# A minibinder on the strands of a Flavonifractor plautii RHS repeat protein

The target is an RHS repeat domain-containing protein from Flavonifractor plautii, possibly a single domain of it: MLQSNTYDADGRLLQRLDGVGSGVKYEYDLAGAQRRIMSMGGASQELEYDARGRITGIVDGNGSETKYLLDEWGRITGVVKADGST

The starting design is a 66-residue minibinder: SNSPYFKGGSYFEMLKAVLERLYELAAKGEIDLDEAQRRFLRMLPRPPEEYANMSPEEIVEKVLND

The two are predicted to dock like this:
């Protein structure tokens, strides 16, 4: 399986394609955190990050959001679901 | 559910379960947090059908061996 990656000037992954044309594209917010992942099959999800760059949220294409509260060591200390009102 | 691809949102529930489990392993010191995140991000471009008949534990094992 071949993999092709494209990066921005800061070394962040912008696009990854496999040898059959499947892949993903990434969008970043103004702070540089990876914000959106779009599969070539049409499914998409957004990622949210804390100030330390840790993934603390996943939002699906329907707007359903799950957030993770993390302690200093990365342990999940809480889960908050916003879609369908937790 | 064993059919995440066909149940709308089921794929996203599987992704969340995988992330949560990777973070639990990191909290136990079995992997570091950066590795857990890298492994999770590496799975996202793969076709969802690769995971269609796998339990979350099997998916985590696959992700950790990639």
């Amino acid at each position: 399986m071949l993999q092709s990656n494209t990066y921005d000037a800061d070394g962040r992954l912008l696009q990854r394609l496999d040898g059959v044309g499947s892949g993903v594209k990434y969008e970043y917010d103004l702070a540089g955190a990876q914000r959106r992942i779009m599969s070539m099959g049409g499914a998409s999800q957004e990622l949210e990050y804390d100030a330390r760059g840790r993934i603390t949220g996943i939002v699906d294409g329907n707007g359903s959001e799950t957030k993770y509260l993390l302690d200093e060591w990365g342990r999940i200390t809480g889960v908050v679901k916003a879609d369908g009102s937790t | 559910s064993n059919s995440p691809y066909f149940k709308g949102g089921s794929y996203f529930e599987m992704l969340k379960a995988v992330l949560e489990r990777l973070y639990e392993l990191a909290a136990k010191g079995e992997i570091d947090l950066d590795e857990a995140q890298r492994r999770f991000l590496r799975m996202l471009p793969r076709p969802p059908e690769e995971y269609a008949n796998m339990s979350p534990e099997e998916i985590v094992e696959k992700v950790l061996n990639d």

Two binder helices lie against the target's strands and loops. Helix 1 covers a largely nonpolar patch formed by target I58, Y68, L70 and I76, while helix 2 meets the target's G53–I55 loop and reaches toward its I37 and V24.

None of these binders has been made or assayed; all structures and outcomes are computed. Each mutant is built on, and compared with, the best design so far, called the baseline.

## Y23W/L41F/L44V

Binder Y23, in helix 1, hydrogen-bonds to the target's I55 backbone and rests on its L70 and I76. In helix 2, L41 and L44 touch target I55 and I37, respectively. Predicted binding after the swaps is far worse than the baseline's. No reliable pose emerges, but losing the tyrosine hydroxyl or crowding target I55 could contribute.

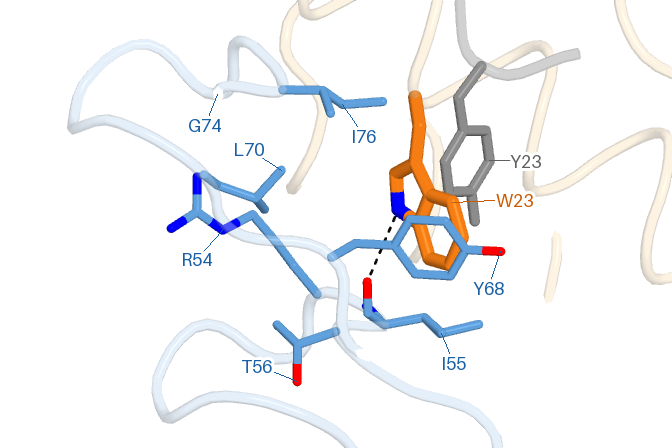
Y23W near target I55, L70 and I76, with the old side chain gray, the new one orange and target residues blue. The close-ups each come from a single predicted structure, whose polar contacts are dashed; the text counts only contacts that most of the models share.

## K16Q/A27E

In helix 1, K16 hydrogen-bonds to target T66, and A27 touches target R75. The mutant is predicted to underperform the baseline. Its placement is uncertain, so nothing shows that the new glutamate pairs with that arginine.

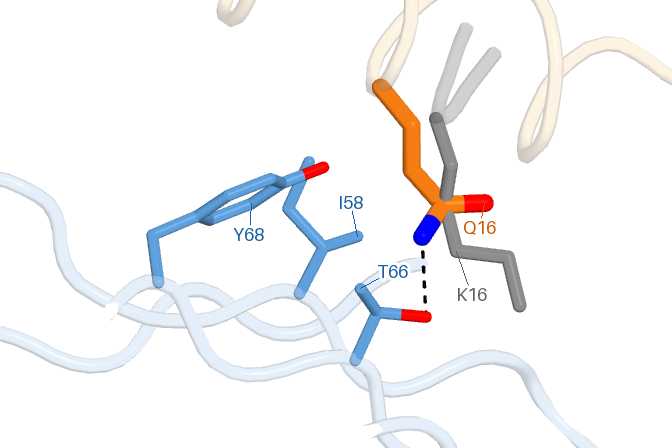
K16Q beside target I58, T66 and Y68.

## L41A/R42W

In helix 2, L41 leans on target I55, while R42 has no lasting partner. Modelled binding is reduced, and the pose is unresolved. Alanine may be too short to preserve the hydrophobic contact, though the tryptophan could also be responsible.

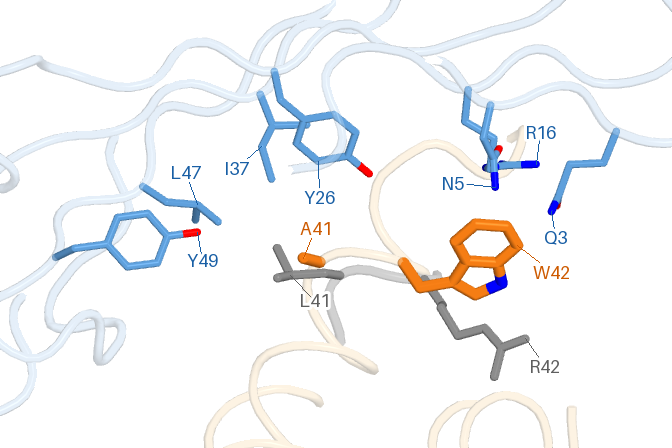
L41A/R42W with target R16, Y26, I37 and Y49.

## K16P/E20L

Binder K16 hydrogen-bonds to target T66; a helical turn away, E20 hydrogen-bonds to target Y68 and touches target I76. The predicted change in binding is an increase, and this mutant becomes the baseline.

The pose shifts. Binder P16 sits against target I58 and T66, its backbone hydrogen-bonding to target Y68, while binder L20 covers target I76 and V79. Binder L19 also reaches target I55, although binder F40 leaves target I58. Nonpolar side chains probably suit this patch better than charges, which are costly to bury, but neither swap is assessed alone.

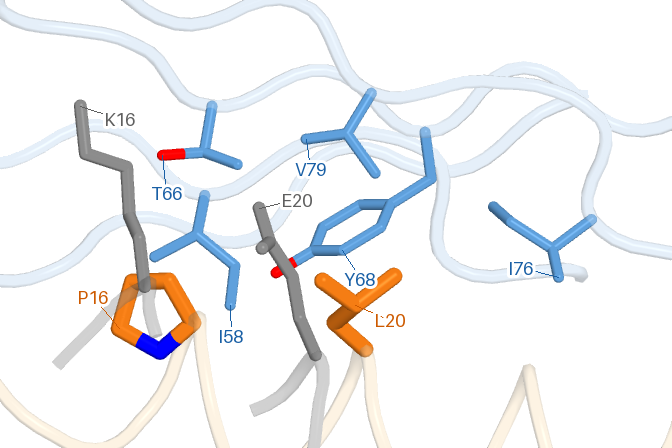
K16P/E20L with target I58, T66, Y68, I76 and V79.

## P16E/L33M/R46Q

Binder P16 lies on target I58 and T66, and L33, in helix 2, on target R54 and G74. The backbone of binder loop residue R46 hydrogen-bonds to target R16. As a result of the swaps, much predicted affinity is lost. There is no dependable pose, but returning a charge to position 16 is one plausible cause.

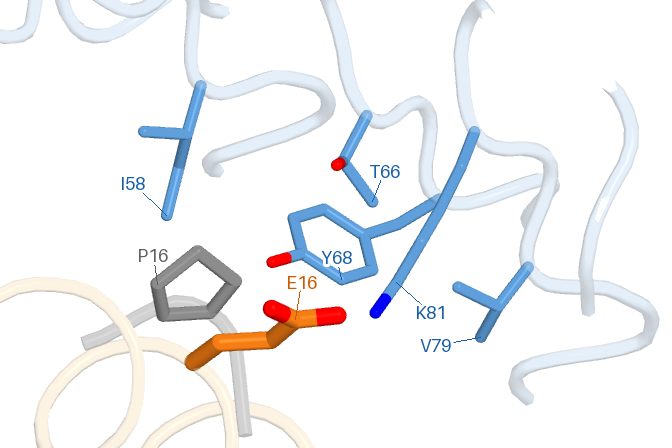
P16E near target I58, T66 and Y68.

## D34E/P47I

Binder D34, in helix 2, forms a salt bridge with target R54, and binder loop residue P47 touches target Q3 and R16. The computed effect on binding is strongly unfavorable, with no settled placement. Since glutamate keeps the charge, its extra length or the loss of proline's rigidity may be the cause.

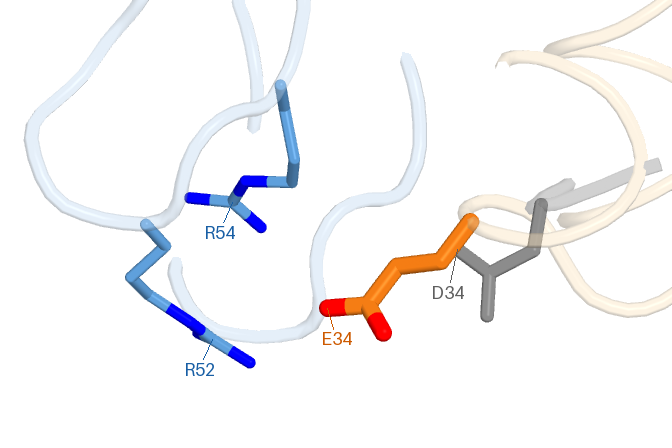
D34E beside target R52 and R54.

## F12M/L41I

F12, in helix 1, contacts target I37, S39 and Q45, and binder L41 contacts target I55. Predicted binding is about on par with that of the baseline, which is retained.

Binder M12 lies along target A43, S44 and Q45, and the isoleucine still meets target I55. Elsewhere, binder F40 regains target I58, while binder D34 loses its salt bridge. Both positions appear to tolerate some hydrophobic alternatives.

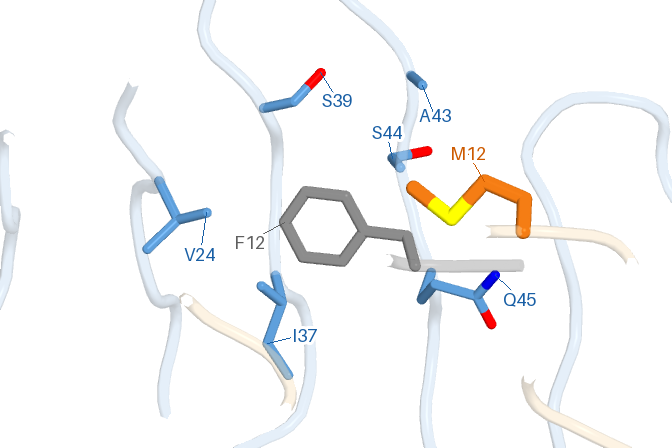
F12M among target I37, A43, S44 and Q45.

## F12N/Q37K/P47T

Binder F12 covers target I37, and binder P47 meets target Q3 and R16. In helix 2, Q37 hydrogen-bonds to the backbone of target G53 and I55. The mutant is expected to fall far short of the baseline, and cannot be placed reliably. Glutamine both donates and accepts hydrogen bonds, whereas lysine only donates, which may explain part of the loss.

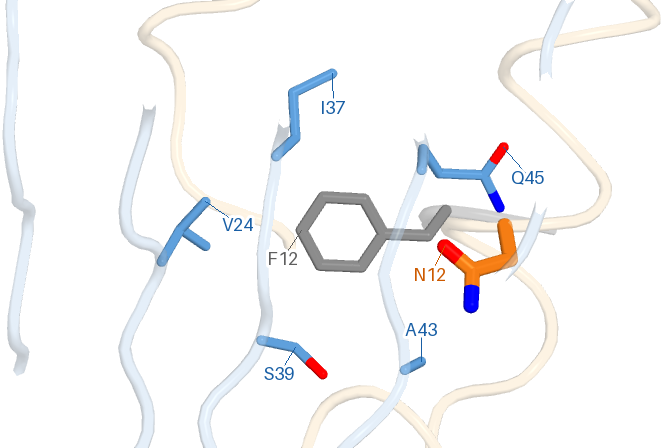
F12N, laid onto the earlier design's pose, near target I37, S39 and Q45.

## Y23L/D34W/P47Q

Binder Y23 spans target Y68, L70 and I76 and bonds to the target's I55 backbone. Binder D34 pairs with target R54, and binder P47 rests on target R16. Modelled binding drops sharply, leaving the pose undefined. As with Y23W, the missing hydroxyl is a suspect, though other swaps accompany it both times.

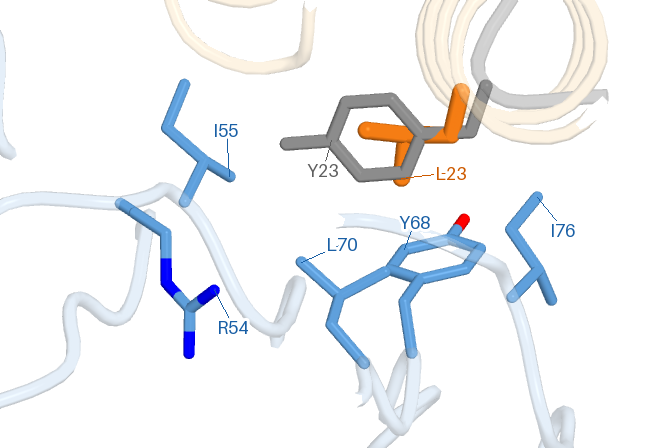
Y23L among target I55, Y68, L70 and I76.

## P16S/L19K/E24S

Along helix 1, P16 meets target I58 and T66, L19 nestles among target I55, I58 and Y68, and E24 grazes target I76. The predicted change in binding is a large decrease. No trustworthy pose results, but lysine probably fits poorly in leucine's hydrophobic surroundings.

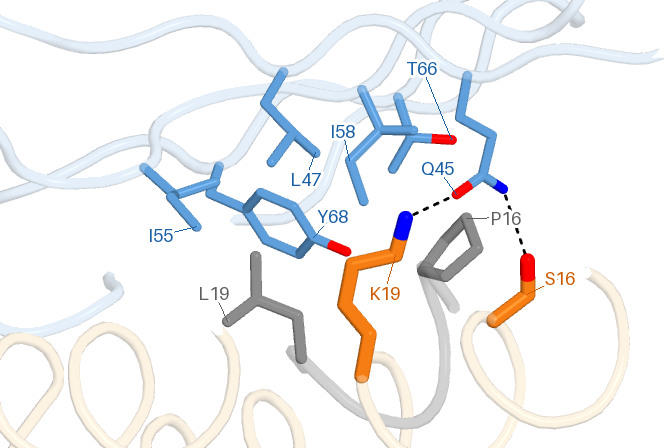
L19K and P16S near target I55, I58, T66 and Y68.

## F12H/P16F

Binder F12 lies against target I37, S39 and Q45, and binder P16 against target I58 and T66. With these swaps, predicted affinity falls steeply, and the interface cannot be assigned. Histidine may be too polar for its site, or phenylalanine too bulky to replace proline.

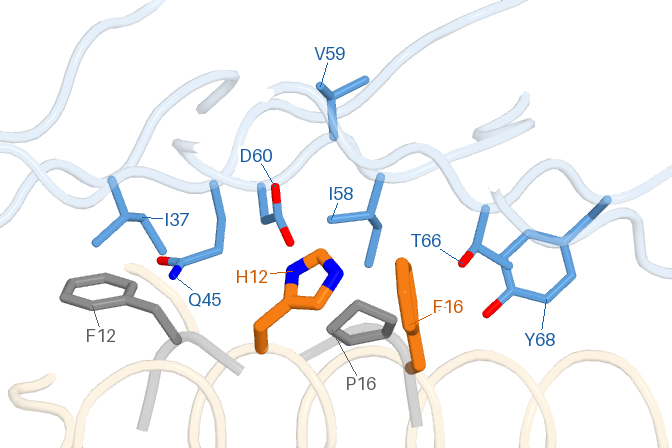
F12H/P16F with target I37, Q45, I58 and T66.

## P45L/P48A

P45, at the end of helix 2, touches target L13 and makes a backbone hydrogen bond to target R16. P48, in the binder's following loop, has no steady partner. The computed effect on binding is favorable, and both swaps enter the baseline.

Binder L45 keeps those contacts and adds target Y26; binder A48 stays free. Binder F40 and L41 gain target I58 and Q34, respectively, while the binder's D34 salt bridge disappears. Leucine's reach toward the aromatic ring may help, as may the freedom gained by removing prolines.

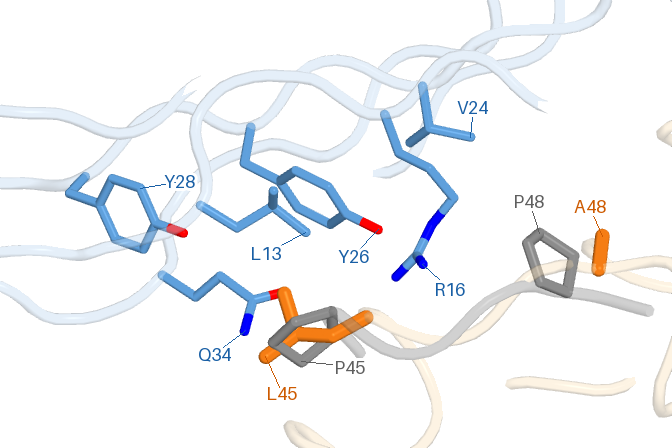
P45L/P48A with target L13, R16 and Y26.

## F6D/G8A/D34R

In the binder's N-terminal loop, F6 touches target V24. Neither binder G8 nor D34 has a persistent contact in this baseline. Predicted binding is better after the swaps, and all three are carried forward.

Binder D6 hydrogen-bonds to target S39 and the backbone of target G41 and A43, and binder R34 to the backbone of target R52 and G53. Binder A8 remains unengaged, while binder Y5 gains a hydrogen bond to target R16. Carboxylates suit hydroxyls and backbone amides, and arginine suits carbonyls, so either new anchor could account for the gain.

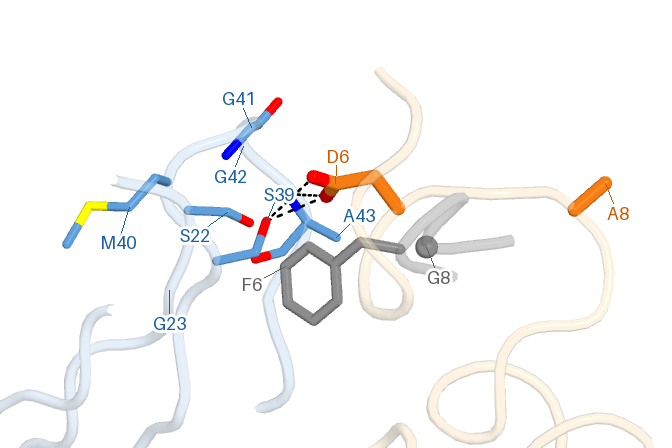
F6D and G8A near target S39, G41 and A43.

## L45F/R46N

Binder L45 now lies against target Y26 and Q34, and binder R46 only brushes target R16. The mutant is predicted to trail the baseline by a wide margin.

Binder F45 adds target Y28, but binder Y5 and D6 lose their hydrogen bonds to target R16 and S39, respectively. The larger ring may displace the binder enough to disturb its N-terminal loop, although R46N cannot be excluded.

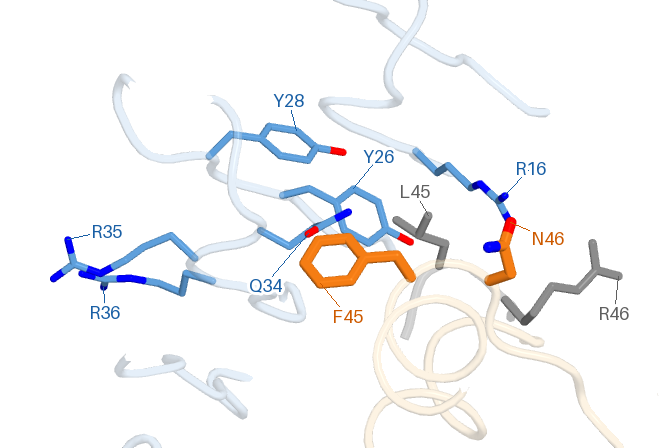
L45F/R46N with target R16, Y26, Y28 and Q34.

## F12L/L41R

Binder F12 covers target I37 and A43–Q45, and binder L41 touches target Q34 and I55. Modelled binding to the target is reduced.

Binder L12 remains in contact, including with target M38 and S39, but binder R41 keeps only target Q34, and binder Y5 loses its hydrogen bond. Giving up the hydrophobic contact with target I55 is a possible cost.

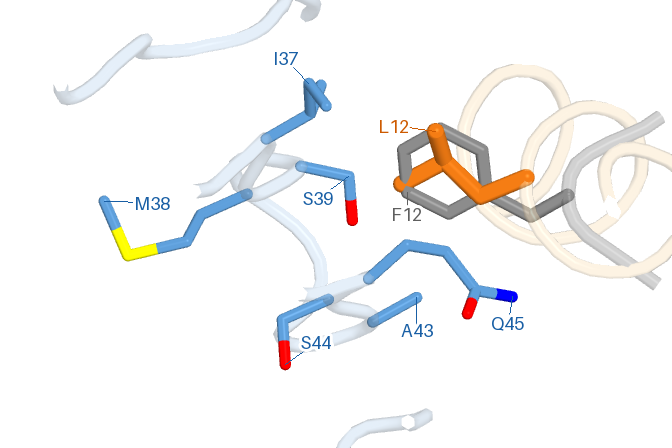
F12L among target I37, M38, S39, A43 and Q45.

## Q37R/P47L

Binder Q37 hydrogen-bonds to the backbone of target G53 and I55, while binder P47 rests on target R16. The computed change in binding is a large decrease.

Binder L47 keeps its partner, but binder R37 loses the hydrogen bond to target I55, and binder Y5 again loses contacts. Like lysine, arginine cannot accept a hydrogen bond, which suggests that the glutamine amide matters. Both mutants also replace binder P47, however, so the effects cannot be separated.

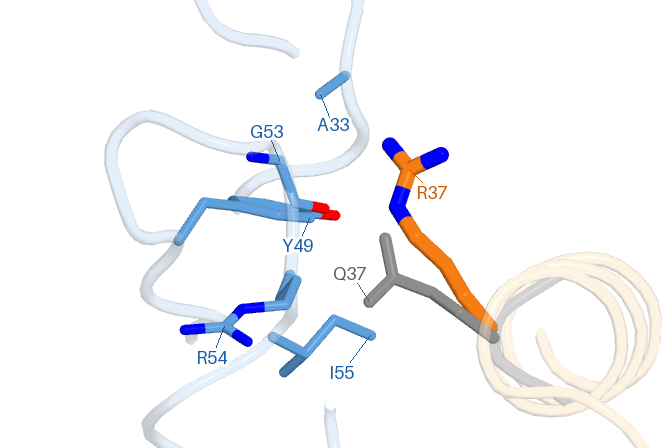
Q37R beside target G53, R54 and I55.

## The final design and what the target favors

The best design carries F6D/G8A/K16P/E20L/D34R/P45L/P48A and is predicted to bind far better than the start: SNSPYDKAGSYFEMLPAVLLRLYELAAKGEIDLREAQRRFLRMLLRPAEEYANMSPEEIVEKVLND

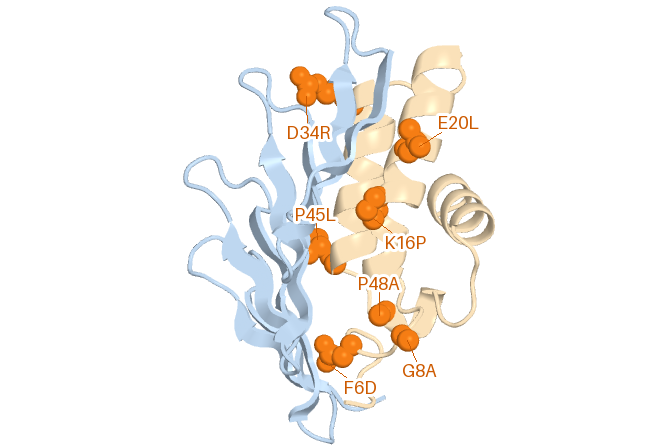
The final complex, with the target pale blue, the binder pale orange and side chains that differ from the start as orange spheres.

The predictions favor a hydrophobic center: compact P16, aliphatic L19 and L20, and aromatic Y23 and F40 on the binder, covering target I55, I58, Y68, L70, I76 and V79. Beside it, they favor phenylalanine or methionine at binder position 12, leucine or isoleucine at 41, and leucine at 45.

They also favor binder side chains that hydrogen-bond to exposed target backbone: aspartate at 6, tyrosine at 23, arginine at 34 and glutamine at 37.

Because the swaps come in groups, single-position lessons remain inferences. With that caution, the predictions argue against charge at binder positions 16, 19 and 41, large rings at 16 and 45, and replacing Y23, Q37 or P47.